Substitutions in a nanobody directed at a bacterial HPr family phosphocarrier protein

Target, the HPr family phosphocarrier protein: MVRFEFLIKDPAGLLPEAAGKLVKEAIHCTSKVRIRKGEKSGDAKLIFHVLSLSAKAGDTLELLVEGEKEQEEAARLKEFAEANM

Starting nanobody, numbered sequentially along the chain: EVQLVESGGGLVQPGGSLRLSCAASGRTSSILAMAWFRQAPGQEREFVAGIVIIANLELYADSVRGRFTNSRDNSKNTLYLQMNSLRAEDTAVYYCAAKVNETDYPHNDPRGYAYWGQGTLVTVSS

All structures and binding effects described here were predicted by computation, and none was measured.

The first candidate carried p.Leu57Arg in CDR2, where the leucine had packed against target Gly20, Val23 and Lys24. The mutant's predicted target binding was greatly diminished relative to the starting design. No reliable pose was obtained. A long, positively charged side chain probably suited neither this largely nonpolar helical patch nor the neighboring lysine.

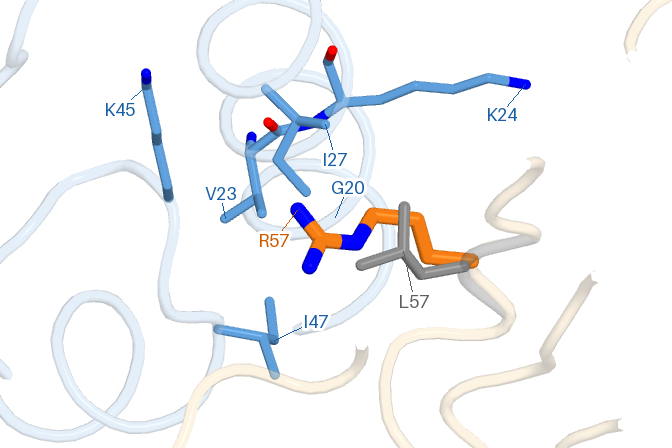
Substitution p.Leu57Arg overlaid on the earlier pose near target Gly20, Val23 and Lys24, with the old side chain gray, the new one orange and target residues blue. Dashes in these pictures mark polar contacts in a single prediction; only those that persist from model to model count as bonds in the text.

Substitution p.Ile54Tyr replaced a CDR2 isoleucine that rested on target Pro16. Given this change, predicted binding dropped. The complex could not be modelled with confidence, but the aromatic ring may have been too bulky for the site.

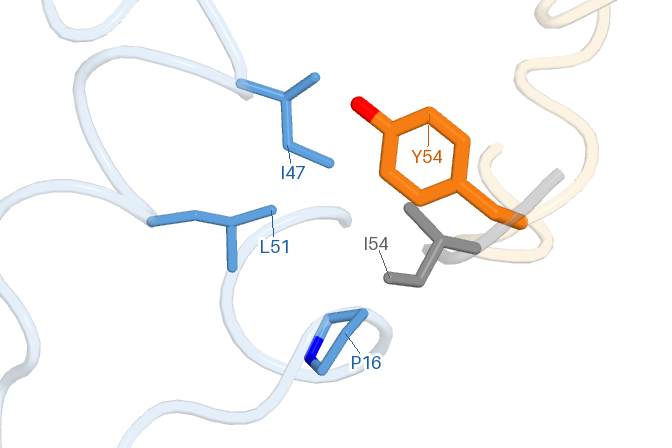
Substitution p.Ile54Tyr with target Pro16, Ile47 and Leu51.

The same contact with target Pro16 was altered by p.Ile54Phe. With phenylalanine introduced, the computed affinity fell. The pose was again uncertain. Since phenylalanine lacks tyrosine's hydroxyl, ring size or shape seemed the likelier difficulty for both.

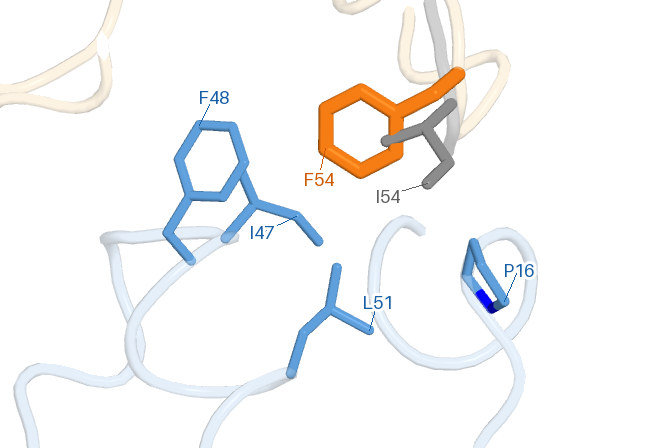
Substitution p.Ile54Phe with target Pro16, Ile47, Phe48 and Leu51.

Substitution p.Leu57Asp placed a short acidic residue where leucine had covered target Gly20, Val23 and Lys24. This mutant showed severely diminished predicted binding and no dependable pose. Both charges had now fared badly, suggesting that nonpolar packing mattered more here than any pairing with the target lysine.

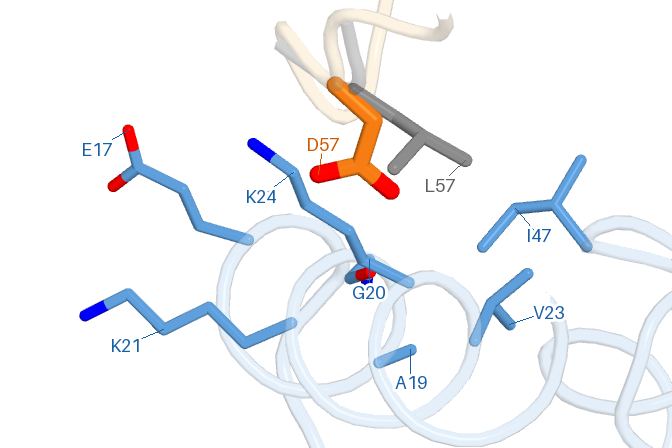
Substitution p.Leu57Asp overlaid on the earlier pose near target Gly20, Val23 and Lys24.

In CDR1, p.Leu32His changed a residue that lay against target Phe48. Modelled binding to the target dropped. Histidine still met Phe48, but binder Ile54 shifted from Pro16 to Phe48, binder Leu59 picked up Lys24, and binder Asp104 lost its hydrogen bond to His49. The more polar ring apparently served Phe48 less well and unsettled other contacts.

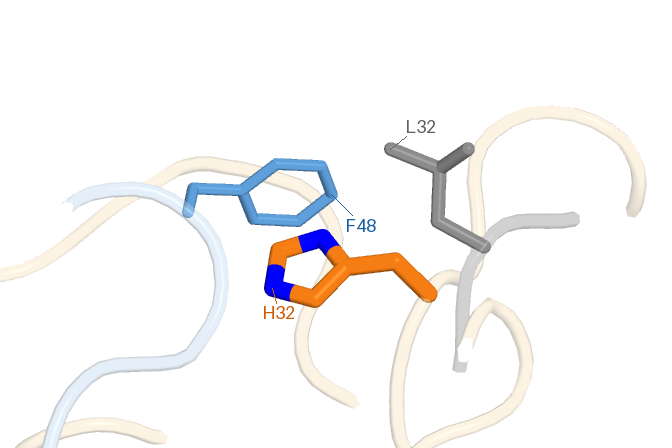
Substitution p.Leu32His with target Phe48.

Substitution p.Leu57Phe put an aromatic residue in place of the leucine on target Gly20, Val23 and Lys24. With it introduced, the predicted affinity fell steeply. No trustworthy pose emerged. Hydrophobicity alone was therefore insufficient, and the site probably required something close to leucine's shape as well.

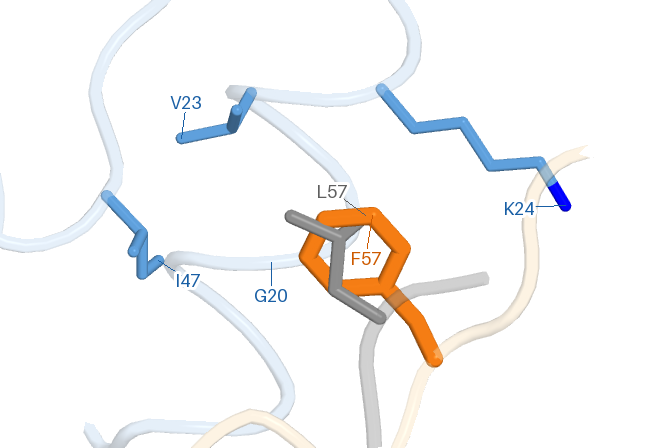
Substitution p.Leu57Phe with target Gly20, Val23, Lys24 and Ile47.

In CDR3, p.Tyr105Lys replaced a tyrosine that only grazed target Leu46. The mutant's predicted binding was essentially preserved. Lysine made equally slight contact, consistent with a peripheral position, and the starting sequence remained the best design so far.

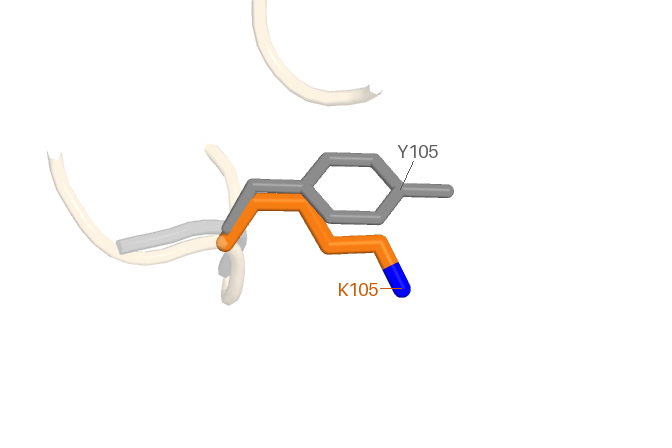
Substitution p.Tyr105Lys, with no target residue near enough to be drawn.

Substitution p.Glu102Arg reversed the charge of a CDR3 residue that packed against target Phe48. Given this substitution, predicted binding rose, and the candidate became the best design so far. Arginine kept the same partner, so the contacts alone did not explain the gain. A positive guanidinium group may have suited the electron-rich aromatic face better than a carboxylate did.

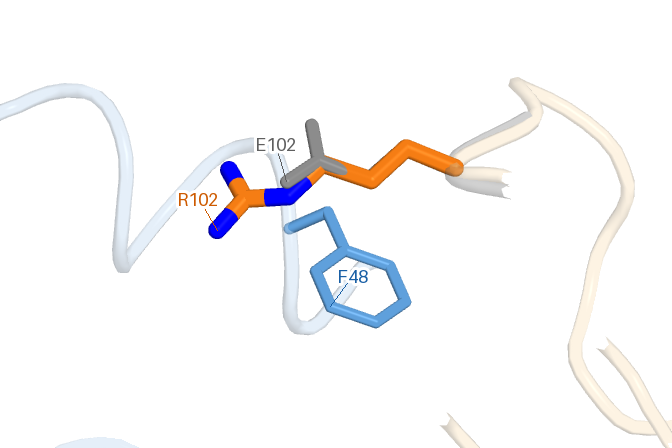
Substitution p.Glu102Arg with target Phe48.

On that background, p.Lys99Leu changed a CDR3 lysine that scarcely reached target Phe48. With leucine introduced, the computed affinity rose, and the substitution was carried forward alongside Arg102. Leu99 packed against Phe48, although binder Leu59 and His107 lost their packing on Ile27. Better nonpolar coverage of the phenyl ring presumably outweighed those losses.

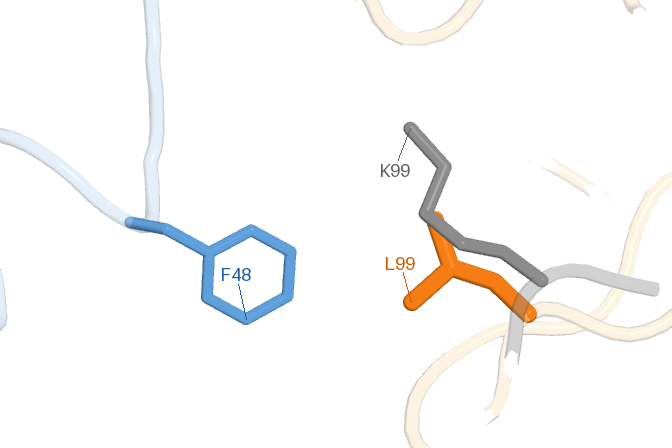
Substitution p.Lys99Leu with target Phe48.

Substitution p.Leu59Tyr enlarged a residue that now only brushed target Ile27. This mutant's predicted binding was diminished relative to the best design so far. Tyrosine packed on Ile27 and Ile47 and hydrogen-bonded to the Ile47 backbone, while binder Val52 reached Phe48 and binder Arg102 reached Leu51. However, binder Leu57 left Gly20, and binder Asp104 bonded to His49 through its backbone instead of its side chain. The added contacts seemed to come at the cost of a shifted, less favorable fit.

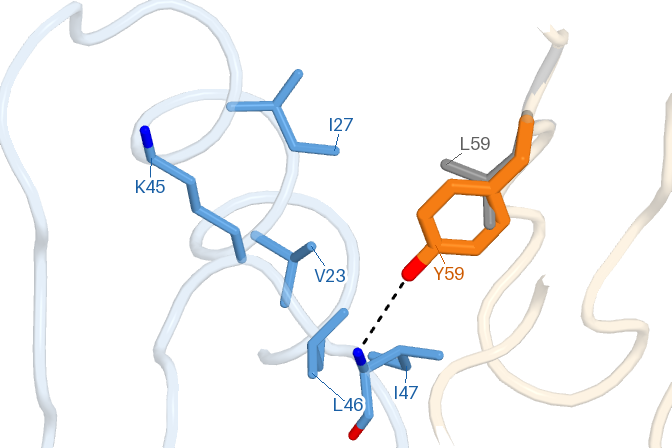
Substitution p.Leu59Tyr, with the old binder overlaid on the new pose, near target Ile27, Leu46 and Ile47.

In CDR2, p.Val52Tyr replaced a valine that packed against target Ile47. Modelled binding rose, and this candidate, which retained Leu99 and Arg102, became the best design so far. Tyrosine spanned both Ile47 and Phe48. The backbone of binder Glu58 gained a hydrogen bond to Lys24, and binder Leu59 and His107 returned to Ile27. The larger ring probably filled space that valine had left open.

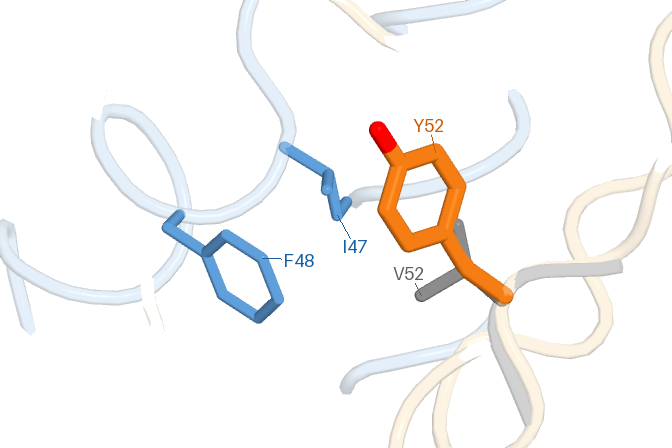
Substitution p.Val52Tyr with target Ile47 and Phe48.

Substitution p.Thr103Ile altered a CDR3 threonine in marginal contact with target Phe48. With isoleucine introduced, the predicted affinity fell below that of the best design so far. Its contact with Phe48 remained marginal, so the extra hydrophobic surface brought no new packing. The contacts did not account for the decline.

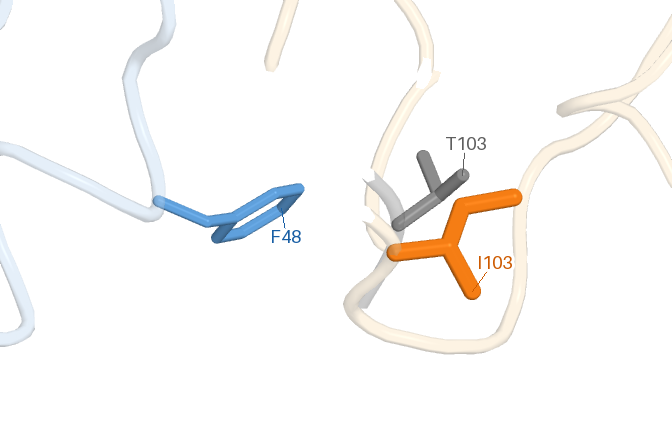
Substitution p.Thr103Ile with target Phe48.

Substitution p.Ile54Pro returned to the isoleucine lying on target Pro16. Predicted target binding was diminished in this mutant. Proline only skimmed Pro16 and Glu17, and may also have constrained the loop. Together with the aromatic variants, this suggested that a medium-sized aliphatic side chain fitted best.

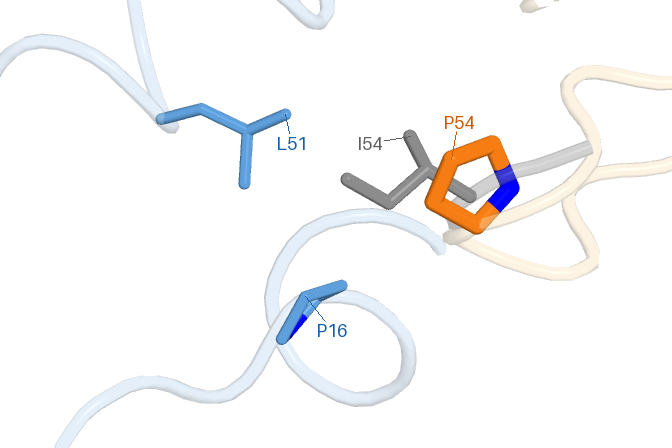
Substitution p.Ile54Pro with target Pro16 and Leu51.

The adjacent substitution p.Ala55Arg changed an alanine that sat against target Pro16 and Ile47. Given arginine, computed binding dropped sharply. The pose could not be assigned confidently. A large charged residue probably could not be accommodated where a methyl group had nestled between nonpolar partners.

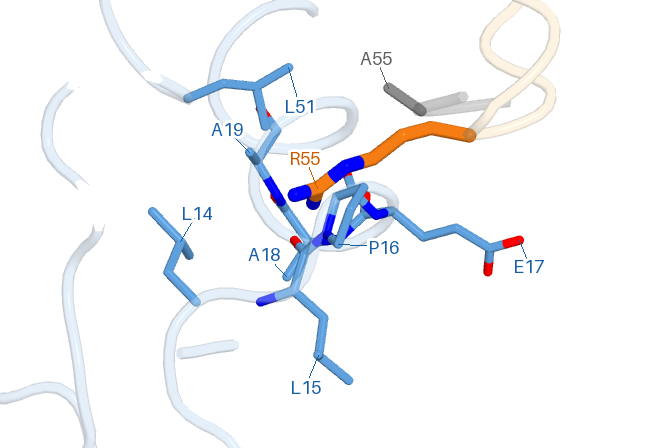
Substitution p.Ala55Arg overlaid on the earlier pose near target Leu15, Pro16, Glu17 and Leu51.

In CDR3, p.Asp104Tyr replaced the aspartate that hydrogen-bonded to target His49. With tyrosine introduced, the predicted affinity fell. The ring packed against His49 without forming the bond, suggesting that this histidine was better served by a small acidic partner.

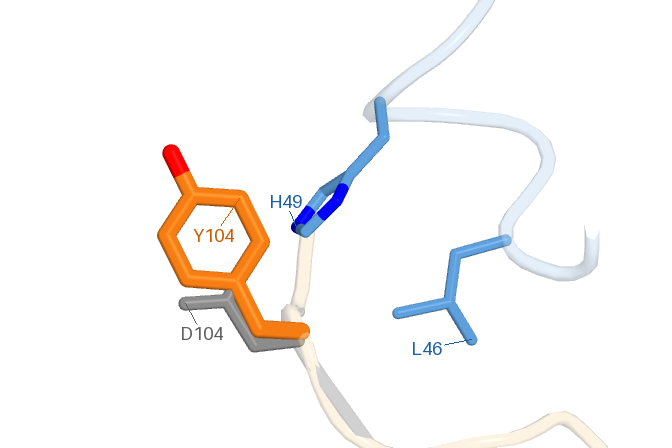
Substitution p.Asp104Tyr with target Leu46 and His49.

Substitution p.Pro106Ile changed a CDR3 proline at the fringe of target Leu46. The mutant's modelled binding was largely preserved, and the substitution was not carried forward. Isoleucine did pack against Leu46, but contact with this loop residue apparently added little.

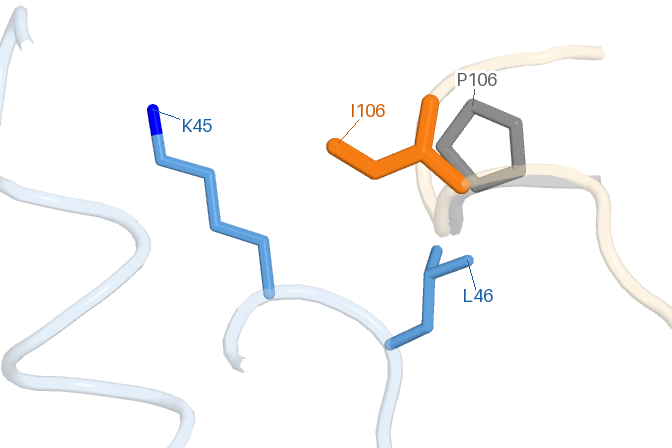
Substitution p.Pro106Ile with target Lys45 and Leu46.

Substitution p.Asp104Trp again replaced the hydrogen-bonding partner of target His49. Given tryptophan, predicted binding dropped markedly. The new residue kept a hydrogen bond to His49 and packed on His49 and Ser52, while binder Arg102 reached Leu51. Elsewhere, binder Leu57 lost Ile47, Glu58 lost its backbone bond to Lys24, and Leu59 lost Ile27. A hydrogen bond alone was thus not enough. Aspartate's size or charge probably mattered, and the bulky indole may have displaced the binder.

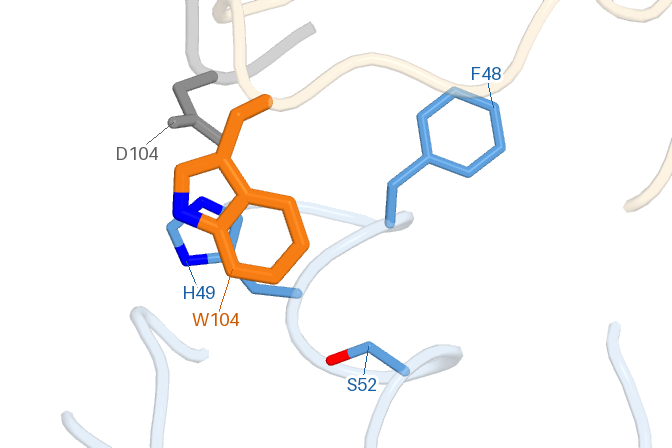
Substitution p.Asp104Trp with target Phe48, His49 and Ser52.

The best design overall was p.Val52Tyr+p.Lys99Leu+p.Glu102Arg. It had a confidently modelled interface and was predicted to bind far better than the starting nanobody.

Final sequence: EVQLVESGGGLVQPGGSLRLSCAASGRTSSILAMAWFRQAPGQEREFVAGIYIIANLELYADSVRGRFTNSRDNSKNTLYLQMNSLRAEDTAVYYCAALVNRTDYPHNDPRGYAYWGQGTLVTVSS

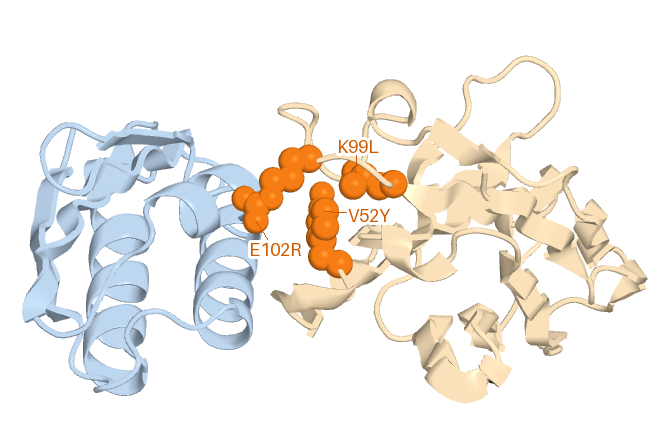
The final complex, with the target pale blue, the binder pale orange and the side chains that differ from the start shown as orange spheres.

The predictions favored close coverage of target Ile47 and Phe48, and each retained substitution touched Phe48. The preferred binder residues there were an aromatic tyrosine at position 52, nonpolar leucines at 32 and 99, and arginine rather than glutamate at 102. The target surface from Pro16 to Lys24, together with Ile47, favored closely fitting aliphatic residues, namely binder Ile54, Ala55 and Leu57. Target His49 favored the small, acidic, hydrogen-bonding Asp104. The final model was completed by binder Asn56 on Glu17, the Glu58 backbone bonded to Lys24, and Leu59 and His107 on Ile27.

The predictions disfavored either charge at binder position 57, aromatic rings at 54, 57, 59 and 104, histidine at 32, proline at 54, arginine at 55 and isoleucine at 103. The changes at 105 and 106, near target Leu46, made little difference. Added contacts tended to be favored when they improved coverage of Phe48 while leaving the Leu57 packing and the Asp104 side-chain bond intact.